# Sequence changes in a minibinder against a SnoaL-like protein

The target was a SnoaL-like domain-containing protein from Gammaproteobacteria, and the starting design was a 64-residue minibinder with two helices and a trailing loop.

Target sequence: MKYRYLNACDEKQPEVVTNCFISGEVDINFGHIGQFNRREDFVAVFKDLGCHDHIVDMHHAQNPVFLELTNNTAKTKINLRFQSINTKDKLHVQLGGYYLDEFEKQRDGQWLISKSAFIINSVSMSDFSGEYSKVVYSGNCMPD

Starting binder sequence: HPLTPVERVRRIMRRMARRVKRLWRAVRRDPDDEELRAQLAEAMLEFGGAIEKFGLGVDINLNN

The predicted pose of the binder on its target:
């Protein structure tokens, strides 16, 4: 279920991303910017800033740990390795960190996200507009 | 008029990107200034977290 969210983000599917969250109040926290309590507000921003062909993302999550698990709620920690390539601005971003997520089991048995926070441990940013670094393949939206 | 969530986040992320660009240039000119390097690291961590959540759709060019 977290993997469905991450795949939908990478595949630029904002309707699928919306459906990964509970329909009620959520807690999507990213520190200084604040938090969202409506999934639609988060997804509207994701659509505007992330759903473009020139943004090539990969969310790769591993090492899941249940911090709490009941019949209808879950709290998890999962490590994330994230890469974003902006083929227009020629920027390559790599992040390491982990999610602290909470999930609620719906009446139909699906586990949906109720709270999400990303805790960042490392950042690497590089410019590939010059001669020292090249992105040689980025799928359907190749850099010039 | 209050900003929409999209307008608010876009403005914040543009500010973050400009801060990273400014500090990146400053550190390149003064690589031994440890305070500047610490400020760049903080700026990169904040911007990185926002990129993970929303995407890298704001304009930034580190060589401009």
């Amino acid at each position: 279920m977290k993997y469905r969210y991450l795949n939908a983000c990478d595949e630029k599917q904002p309707e699928v991303v919306t459906n990964c969250f509970i329909s009620g109040e959520v807690d999507i926290n990213f520190g200084h910017i604040g938090q969202f309590n409506r999934r639609e507000d988060f997804v509207a921003v994701f659509k505007d800033l992330g759903c473009h062909d020139h943004i090539v993302d990969m969310h790769h999550a591993q090492n899941p740990v249940f911090l709490e698990l009941t019949n209808n709620t879950a709290k998890t920690k999962i490590n994330l390795r994230f890469q974003s390539i902006n083929t227009k601005d020629k920027l390559h971003v790599q992040l390491g960190g982990y999610y602290l997520d909470e999930f609620e089991k719906q009446r139909d048995g699906q586990w949906l996200i109720s709270k999400s926070a990303f805790i960042i441990n490392s950042v690497s940013m590089s410019d590939f507009s010059g001669e020292y670094s090249k992105v040689v393949y980025s799928g359907n939206c190749m850099p010039d | 008029h209050p900003l929409t969530p999209v307008e608010r986040v876009r403005r914040i992320m543009r500010r973050m990107a400009r801060r990273v660009k400014r500090l990146w240039r400053a550190v390149r000119r003064d690589p031994d200034d440890e305070e500047l390097r610490a400020q760049l690291a903080e700026a990169m961590l904040e911007f990185g977290g926002a990129i993970e959540k929303f995407g890298l759709g704001v304009d930034i060019n580190l060589n401009n």

In the starting model, the binder's first helix laid Pro5, Val6 and Val9 against a target helix, and its Arg10 formed a salt bridge with target Asp48. The second helix set Glu52 against the target's strands and Phe54 among aromatic and aliphatic side chains. The trailing loop ran past target Asn86, Asp89 and Asp127.

All structures here were computed, so every binding effect is a prediction rather than a measurement. Each trial changed the binder and was compared with the parent sequence, meaning the best design up to that point.

Trial 1. The change p.Gly48Asn left predicted affinity about the same. Gly48, in the binder's second helix, had only grazed target Leu95, Ile120 and Met125. The variant could not be placed reliably on the target, so the role of the asparagine remained unclear, and glycine was retained.

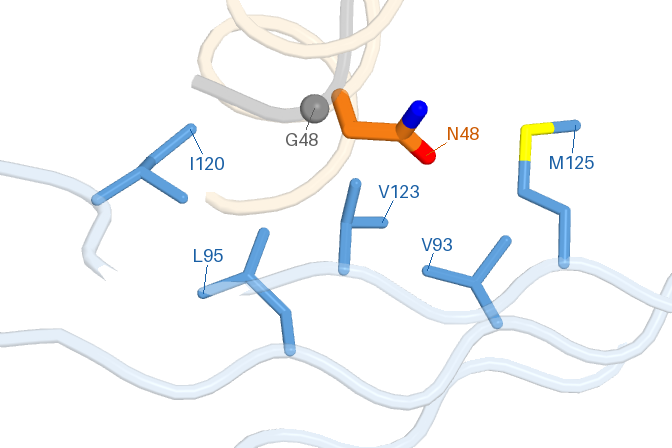
The p.Gly48Asn site with target Leu95, Ile120 and Met125, showing the old residue in gray, the new one in orange and target residues in blue. Throughout, dashed lines are the polar contacts of just the one model drawn; only those that persist from model to model count as bonds in the text.

Trial 2. With p.Leu56Ser, predicted affinity was much higher. In the binder's loop, leucine had rested against target Ile55, Asn86 and Leu91. Serine gave up that packing but kept the backbone hydrogen bond to Asn86, added another hydrogen bond to that residue and paired its backbone with that of target Leu49. Elsewhere, binder Glu52 gained hydrogen bonds to target His59 while losing its packing against Tyr99. A small polar residue may have let the loop settle closer to its hydrogen-bonding partners. This variant became the parent sequence.

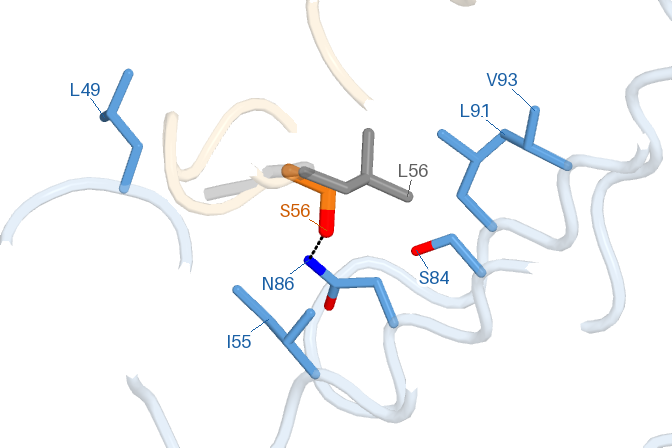
The p.Leu56Ser site with target Leu49, Ile55, Asn86 and Leu91.

Trial 3. The change p.Ile51Glu gave much lower predicted affinity and was discarded. Ile51, in the binder's second helix, had leaned on target Phe82. No dependable model of the new complex emerged, although placing a charge against an aromatic surface would plausibly be costly.

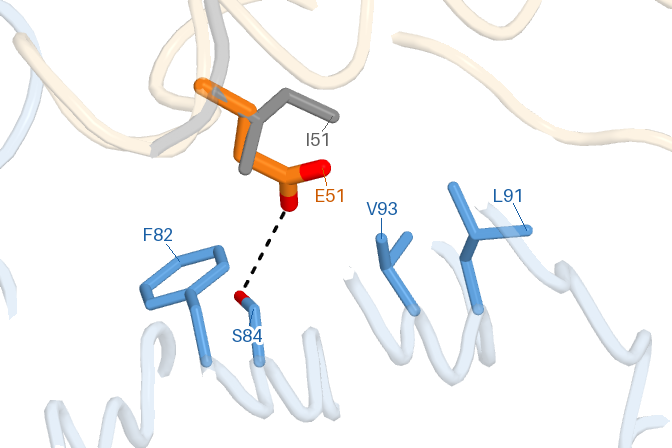
The p.Ile51Glu site with target Phe82, Ser84, Leu91 and Val93.

Trial 4. After p.Arg28Tyr, predicted affinity was essentially unchanged. Neither side chain made a consistent target contact from this first-helix position, which probably explained the tolerance. The parent sequence kept arginine.

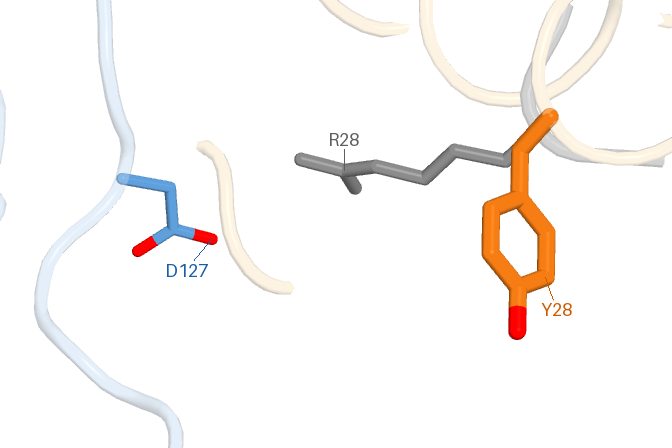
The p.Arg28Tyr site with target Asp127.

Trial 5. For p.Ile51Tyr, predicted affinity was lower, and isoleucine stayed. Tyrosine left target Phe82 and lay against Ser84, Leu91 and Val93 instead. Some contacts appeared elsewhere, but binder Trp24 lost target Met125 and Ser126, and binder Phe54 lost its backbone hydrogen bond with target Gly50. Together with the glutamate result, this suggested a site suited to a nonpolar side chain of moderate size.

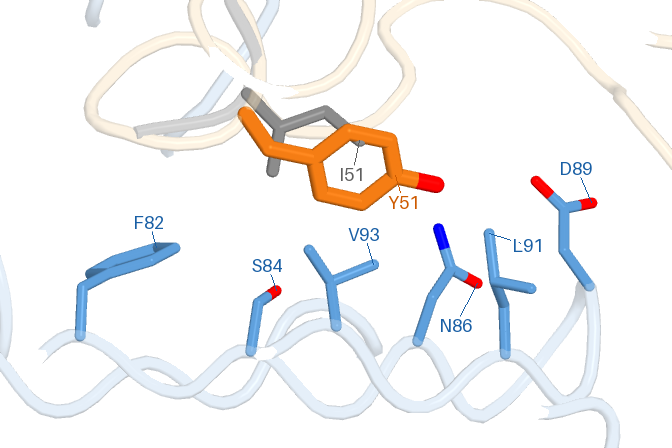
The p.Ile51Tyr site with target Phe82, Ser84, Leu91 and Val93.

Trial 6. The pair p.Val6Pro + p.Leu45Met produced higher predicted affinity, and both changes were carried forward. Each new residue kept its predecessor's partners: target Ala44, Val45 and Asp48 for binder Pro6, and target Ile120 and Val123 for binder Met45. Binder Glu52 regained its packing against target Tyr99, while binder Asn63 lost a hydrogen bond to target Ser129. Proline may have stiffened the start of the first helix, or flexible methionine may have seated the second helix better, but neither change was tested alone.

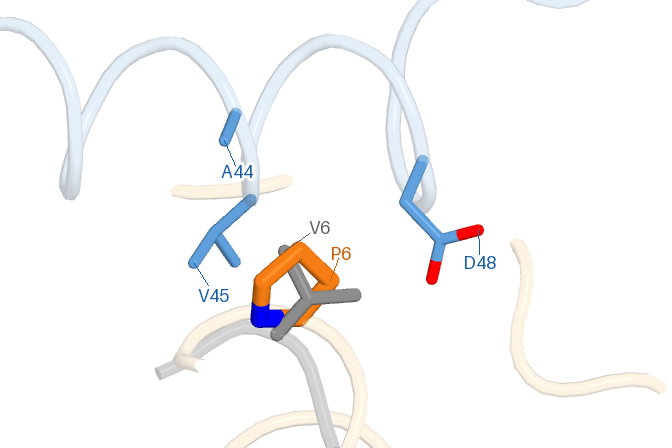
The p.Val6Pro site with target Ala44, Val45 and Asp48.

Trial 7. Combining p.Gly49Pro + p.Ile51Glu made predicted affinity much lower, and neither was kept. Binder Gly49 had lightly brushed target Leu95 and Ile120, and binder Ile51 had met target Phe82. The variant's placement was too uncertain to assign contacts. Proline within the second helix could have distorted it, but the glutamate had already been very unfavorable alone.

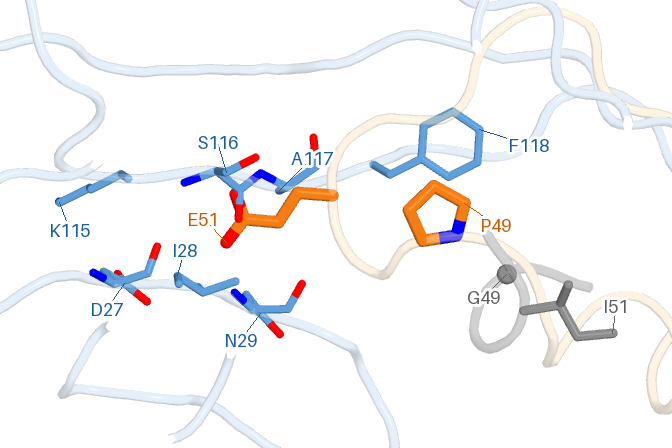
The p.Gly49Pro + p.Ile51Glu variant laid onto the earlier design's pose, with target Asp27 to Asn29 and Lys115 to Phe118.

Trial 8. The loop change p.Asp59Gln led to lower predicted affinity. Binder Asp59 had formed a salt bridge with target Lys88 while sitting near the like charge of target Asp89. Neutral glutamine removed both interactions and only skimmed Asp89. The attraction apparently outweighed the repulsion, and aspartate was retained.

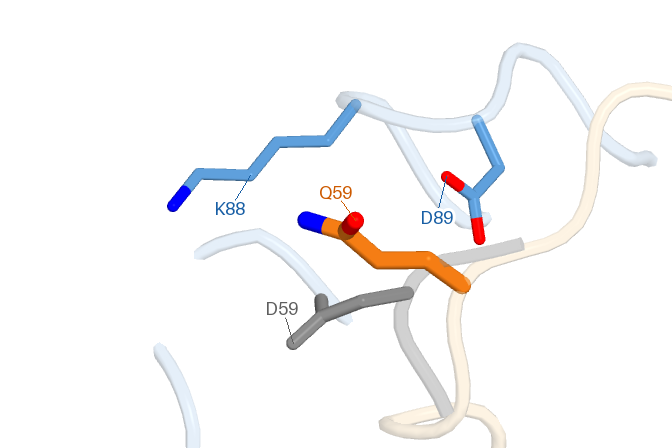
The p.Asp59Gln site with target Lys88 and Asp89.

Trial 9. With p.Lys53Val, predicted affinity was higher, and valine entered the parent sequence. From the second helix, lysine had contacted target Phe30 and Phe42, whereas valine contacted Phe30 and Phe118. These aromatic surroundings probably suited a compact hydrophobic group better than a long side chain ending in a charge.

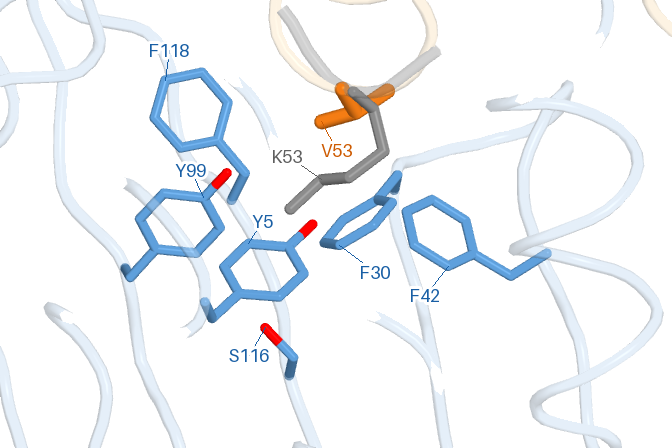
The p.Lys53Val site with target Phe30, Phe42 and Phe118.

Trial 10. The double change p.Glu52Met + p.Ser56Thr had much lower predicted affinity and was dropped. Methionine preserved glutamate's packing against the target's strands and the backbone hydrogen bond to target His59, but lost the side-chain hydrogen bonds to His59 and Tyr99. Threonine kept serine's hydrogen bonds and added packing against target Asn86. Losing the carboxylate's bonds was a plausible cause, though crowding by threonine's extra methyl group could not be excluded.

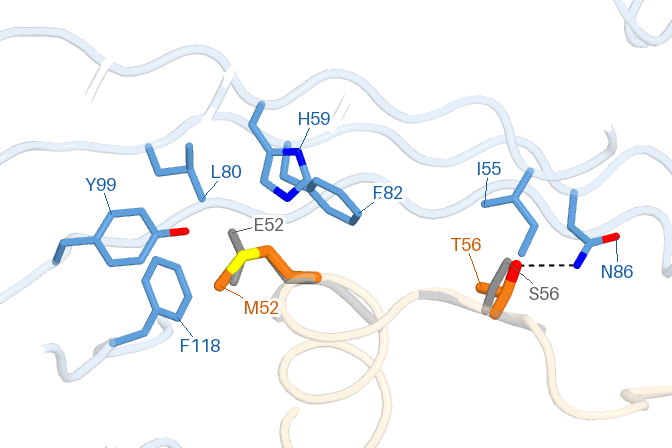
The p.Glu52Met + p.Ser56Thr sites with target His59, Asn86 and Tyr99.

Trial 11. At the binder's last residue, p.Asn64Asp made no appreciable difference to predicted affinity. Neither asparagine nor aspartate held a lasting contact with the target, so the new charge seemingly had no partner. It was not adopted.

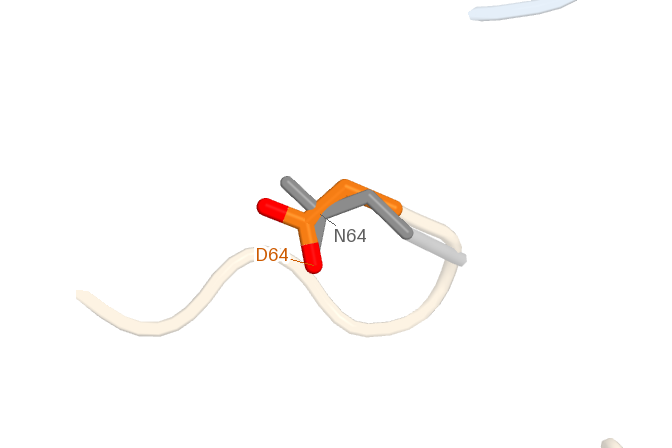
The p.Asn64Asp site, with no target residue near enough to be drawn.

Trial 12. For p.Gly49Phe + p.Phe54Gly, predicted affinity was much lower, and the parent sequence stood. Binder Phe54 had nestled among target Ile33, Phe36, Phe42, Val45 and Leu49, while binder Gly49 had made only glancing contact. The variant yielded no trustworthy bound arrangement. Emptying that hydrophobic pocket, adding bulk at binder position 49, or both could have been responsible.

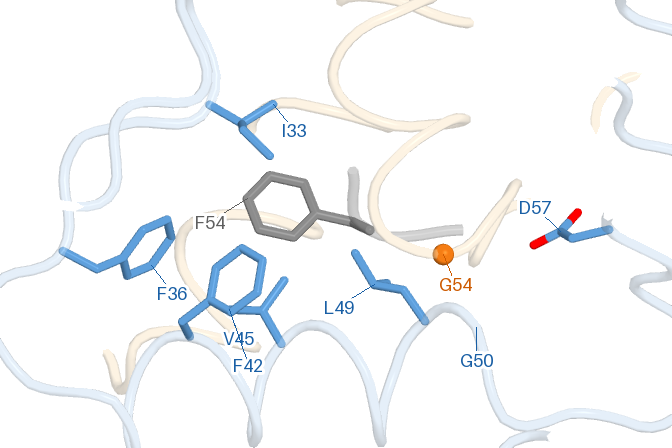
The p.Phe54Gly site with target Ile33, Phe36, Phe42, Val45 and Leu49.

Trial 13. The single change p.Glu52Phe resulted in lower predicted affinity and was set aside. Like glutamate, the ring lay against target His59, Leu80, Phe82, Leu95, Tyr99 and Phe118, but the hydrogen bonds to His59 and Tyr99 disappeared. Gains elsewhere, including a salt bridge from binder Arg28 to target Asp127, did not compensate. In line with the methionine variant, this largely hydrophobic site seemed to need a partner for its polar groups.

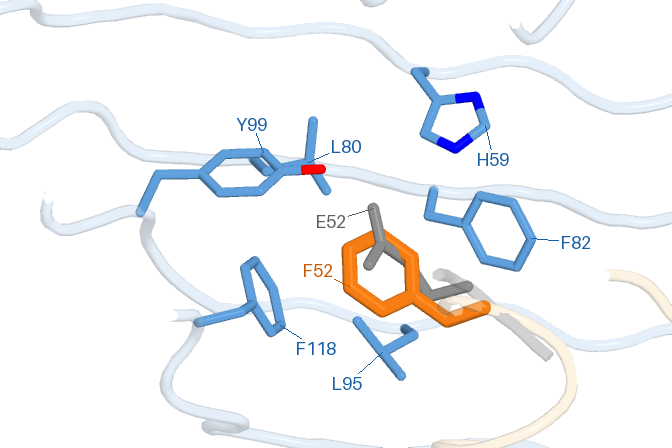
The p.Glu52Phe site with target His59, Phe82, Tyr99 and Phe118.

Trial 14. Together, p.Pro6Trp + p.Met44Val gave much lower predicted affinity, and both were rejected. Tryptophan in the first helix still met target Ala44, Val45 and Asp48. Valine in the second kept target Met125 and added Val123. Binder Asp59 lost a backbone hydrogen bond to target Asp89, but the contacts did not explain so large a drop or assign it to either change.

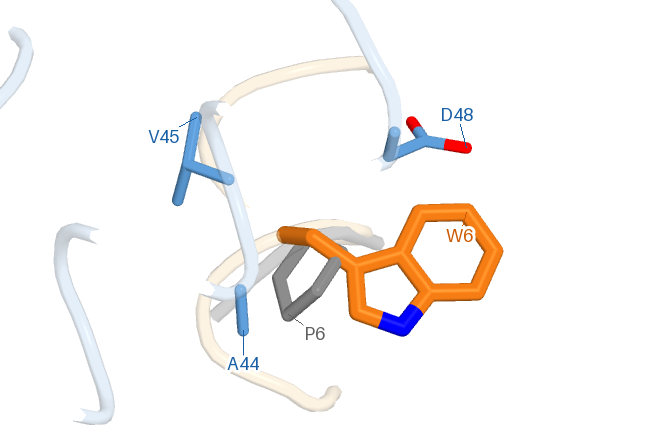
The p.Pro6Trp site with target Ala44, Val45 and Asp48.

Trial 15. Following p.Met16Leu, predicted affinity stayed roughly level, and methionine was kept. This first-helix position went from resting on target Ile33 to scarcely reaching it, while binder Met13 picked up target Leu49. The weakened contact was perhaps minor, or offset by the new one.

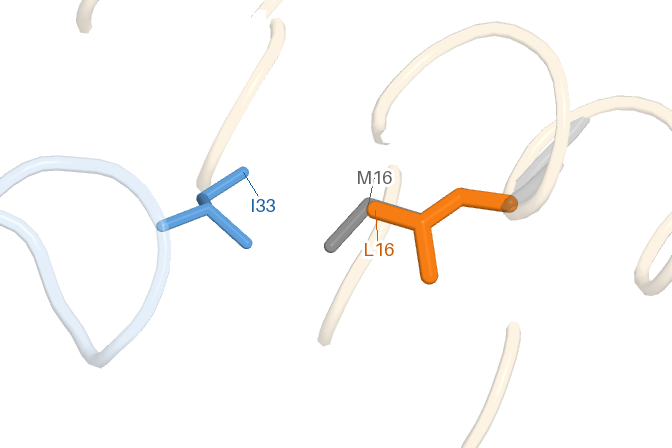
The p.Met16Leu site with target Ile33.

Trial 16. The change p.Phe54Trp made predicted affinity much lower and was not retained. Tryptophan kept all of phenylalanine's partners and also reached target Phe30 and Phe46. However, binder Glu52 lost a hydrogen bond to target His59 and its packing against Tyr99, and binder Val53 shifted from target Phe118 to Phe42. The larger ring may have fitted only by displacing its neighbors, so touching more of the target brought no net benefit.

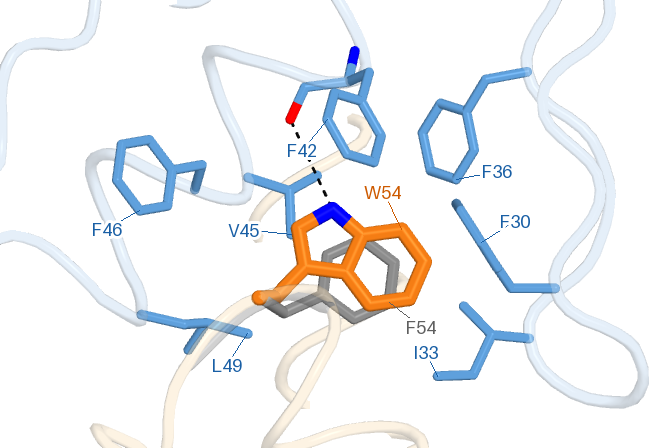
The p.Phe54Trp site with target Phe30, Phe36, Phe42 and Phe46.

Trial 17. With p.Ile60Leu + p.Asn64Asp, predicted affinity was lower, and the pair was discarded. In the binder's loop, Ile60 had made a backbone hydrogen bond to target Asp89, whereas leucine merely rested against it. Binder Asp59 lost its backbone bond to the same residue. Binder position 64 still had no stable contact and its change had been neutral alone, which made leucine the likelier cause.

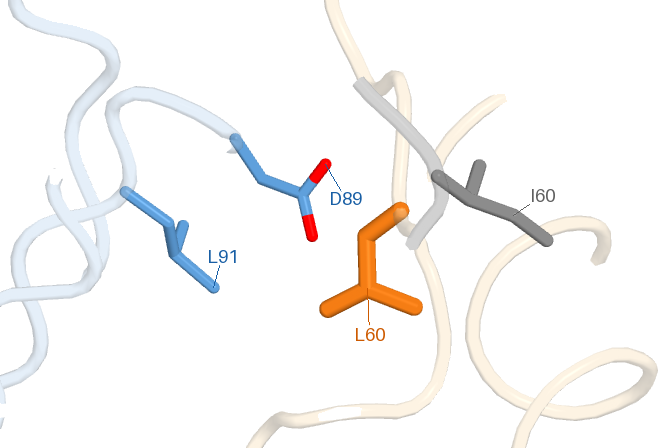
The p.Ile60Leu site with target Asp89 and Leu91.

The best design overall came from trial 9 and carried p.Val6Pro + p.Leu45Met + p.Lys53Val + p.Leu56Ser. Its predicted affinity was much higher than that of the starting design, and its interface was modeled with confidence.

Final binder sequence: HPLTPPERVRRIMRRMARRVKRLWRAVRRDPDDEELRAQLAEAMMEFGGAIEVFGSGVDINLNN

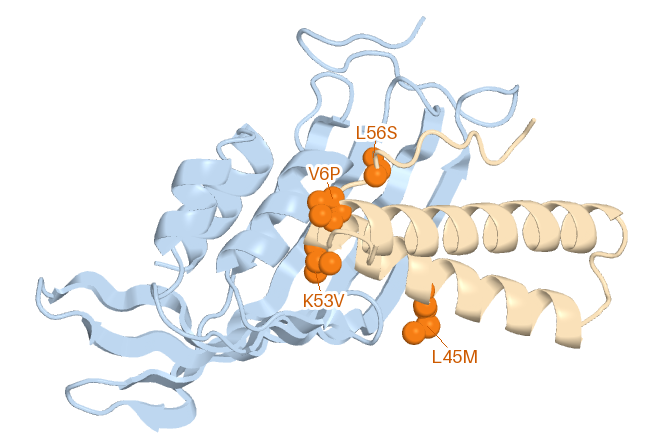
The whole final complex, with the target in pale blue, the binder in pale orange and side chains that differ from the start as orange spheres.

Against this target, the predictions favored a closely fitted stretch at binder positions 51 to 54. It comprised isoleucine against target Phe82, glutamate hydrogen-bonded to target His59 and Tyr99, a compact hydrophobic valine beside target Phe30 and Phe118, and phenylalanine in the pocket around target Phe42. In the binder's loop, they favored a small hydrogen-bonding serine at 56, an acidic residue at 59 facing target Lys88, and isoleucine at 60 with its backbone bond to target Asp89. Binder Pro6 and Met45 were favored as a pair.

The predictions argued against glutamate or a bulky ring at binder position 51, a nonpolar replacement at 52 and a larger ring at 54. Proline or phenylalanine at 49, glycine at 54, threonine at 56, tryptophan at 6 and valine at 44 appeared only in unfavorable pairs, so their individual costs remained unknown.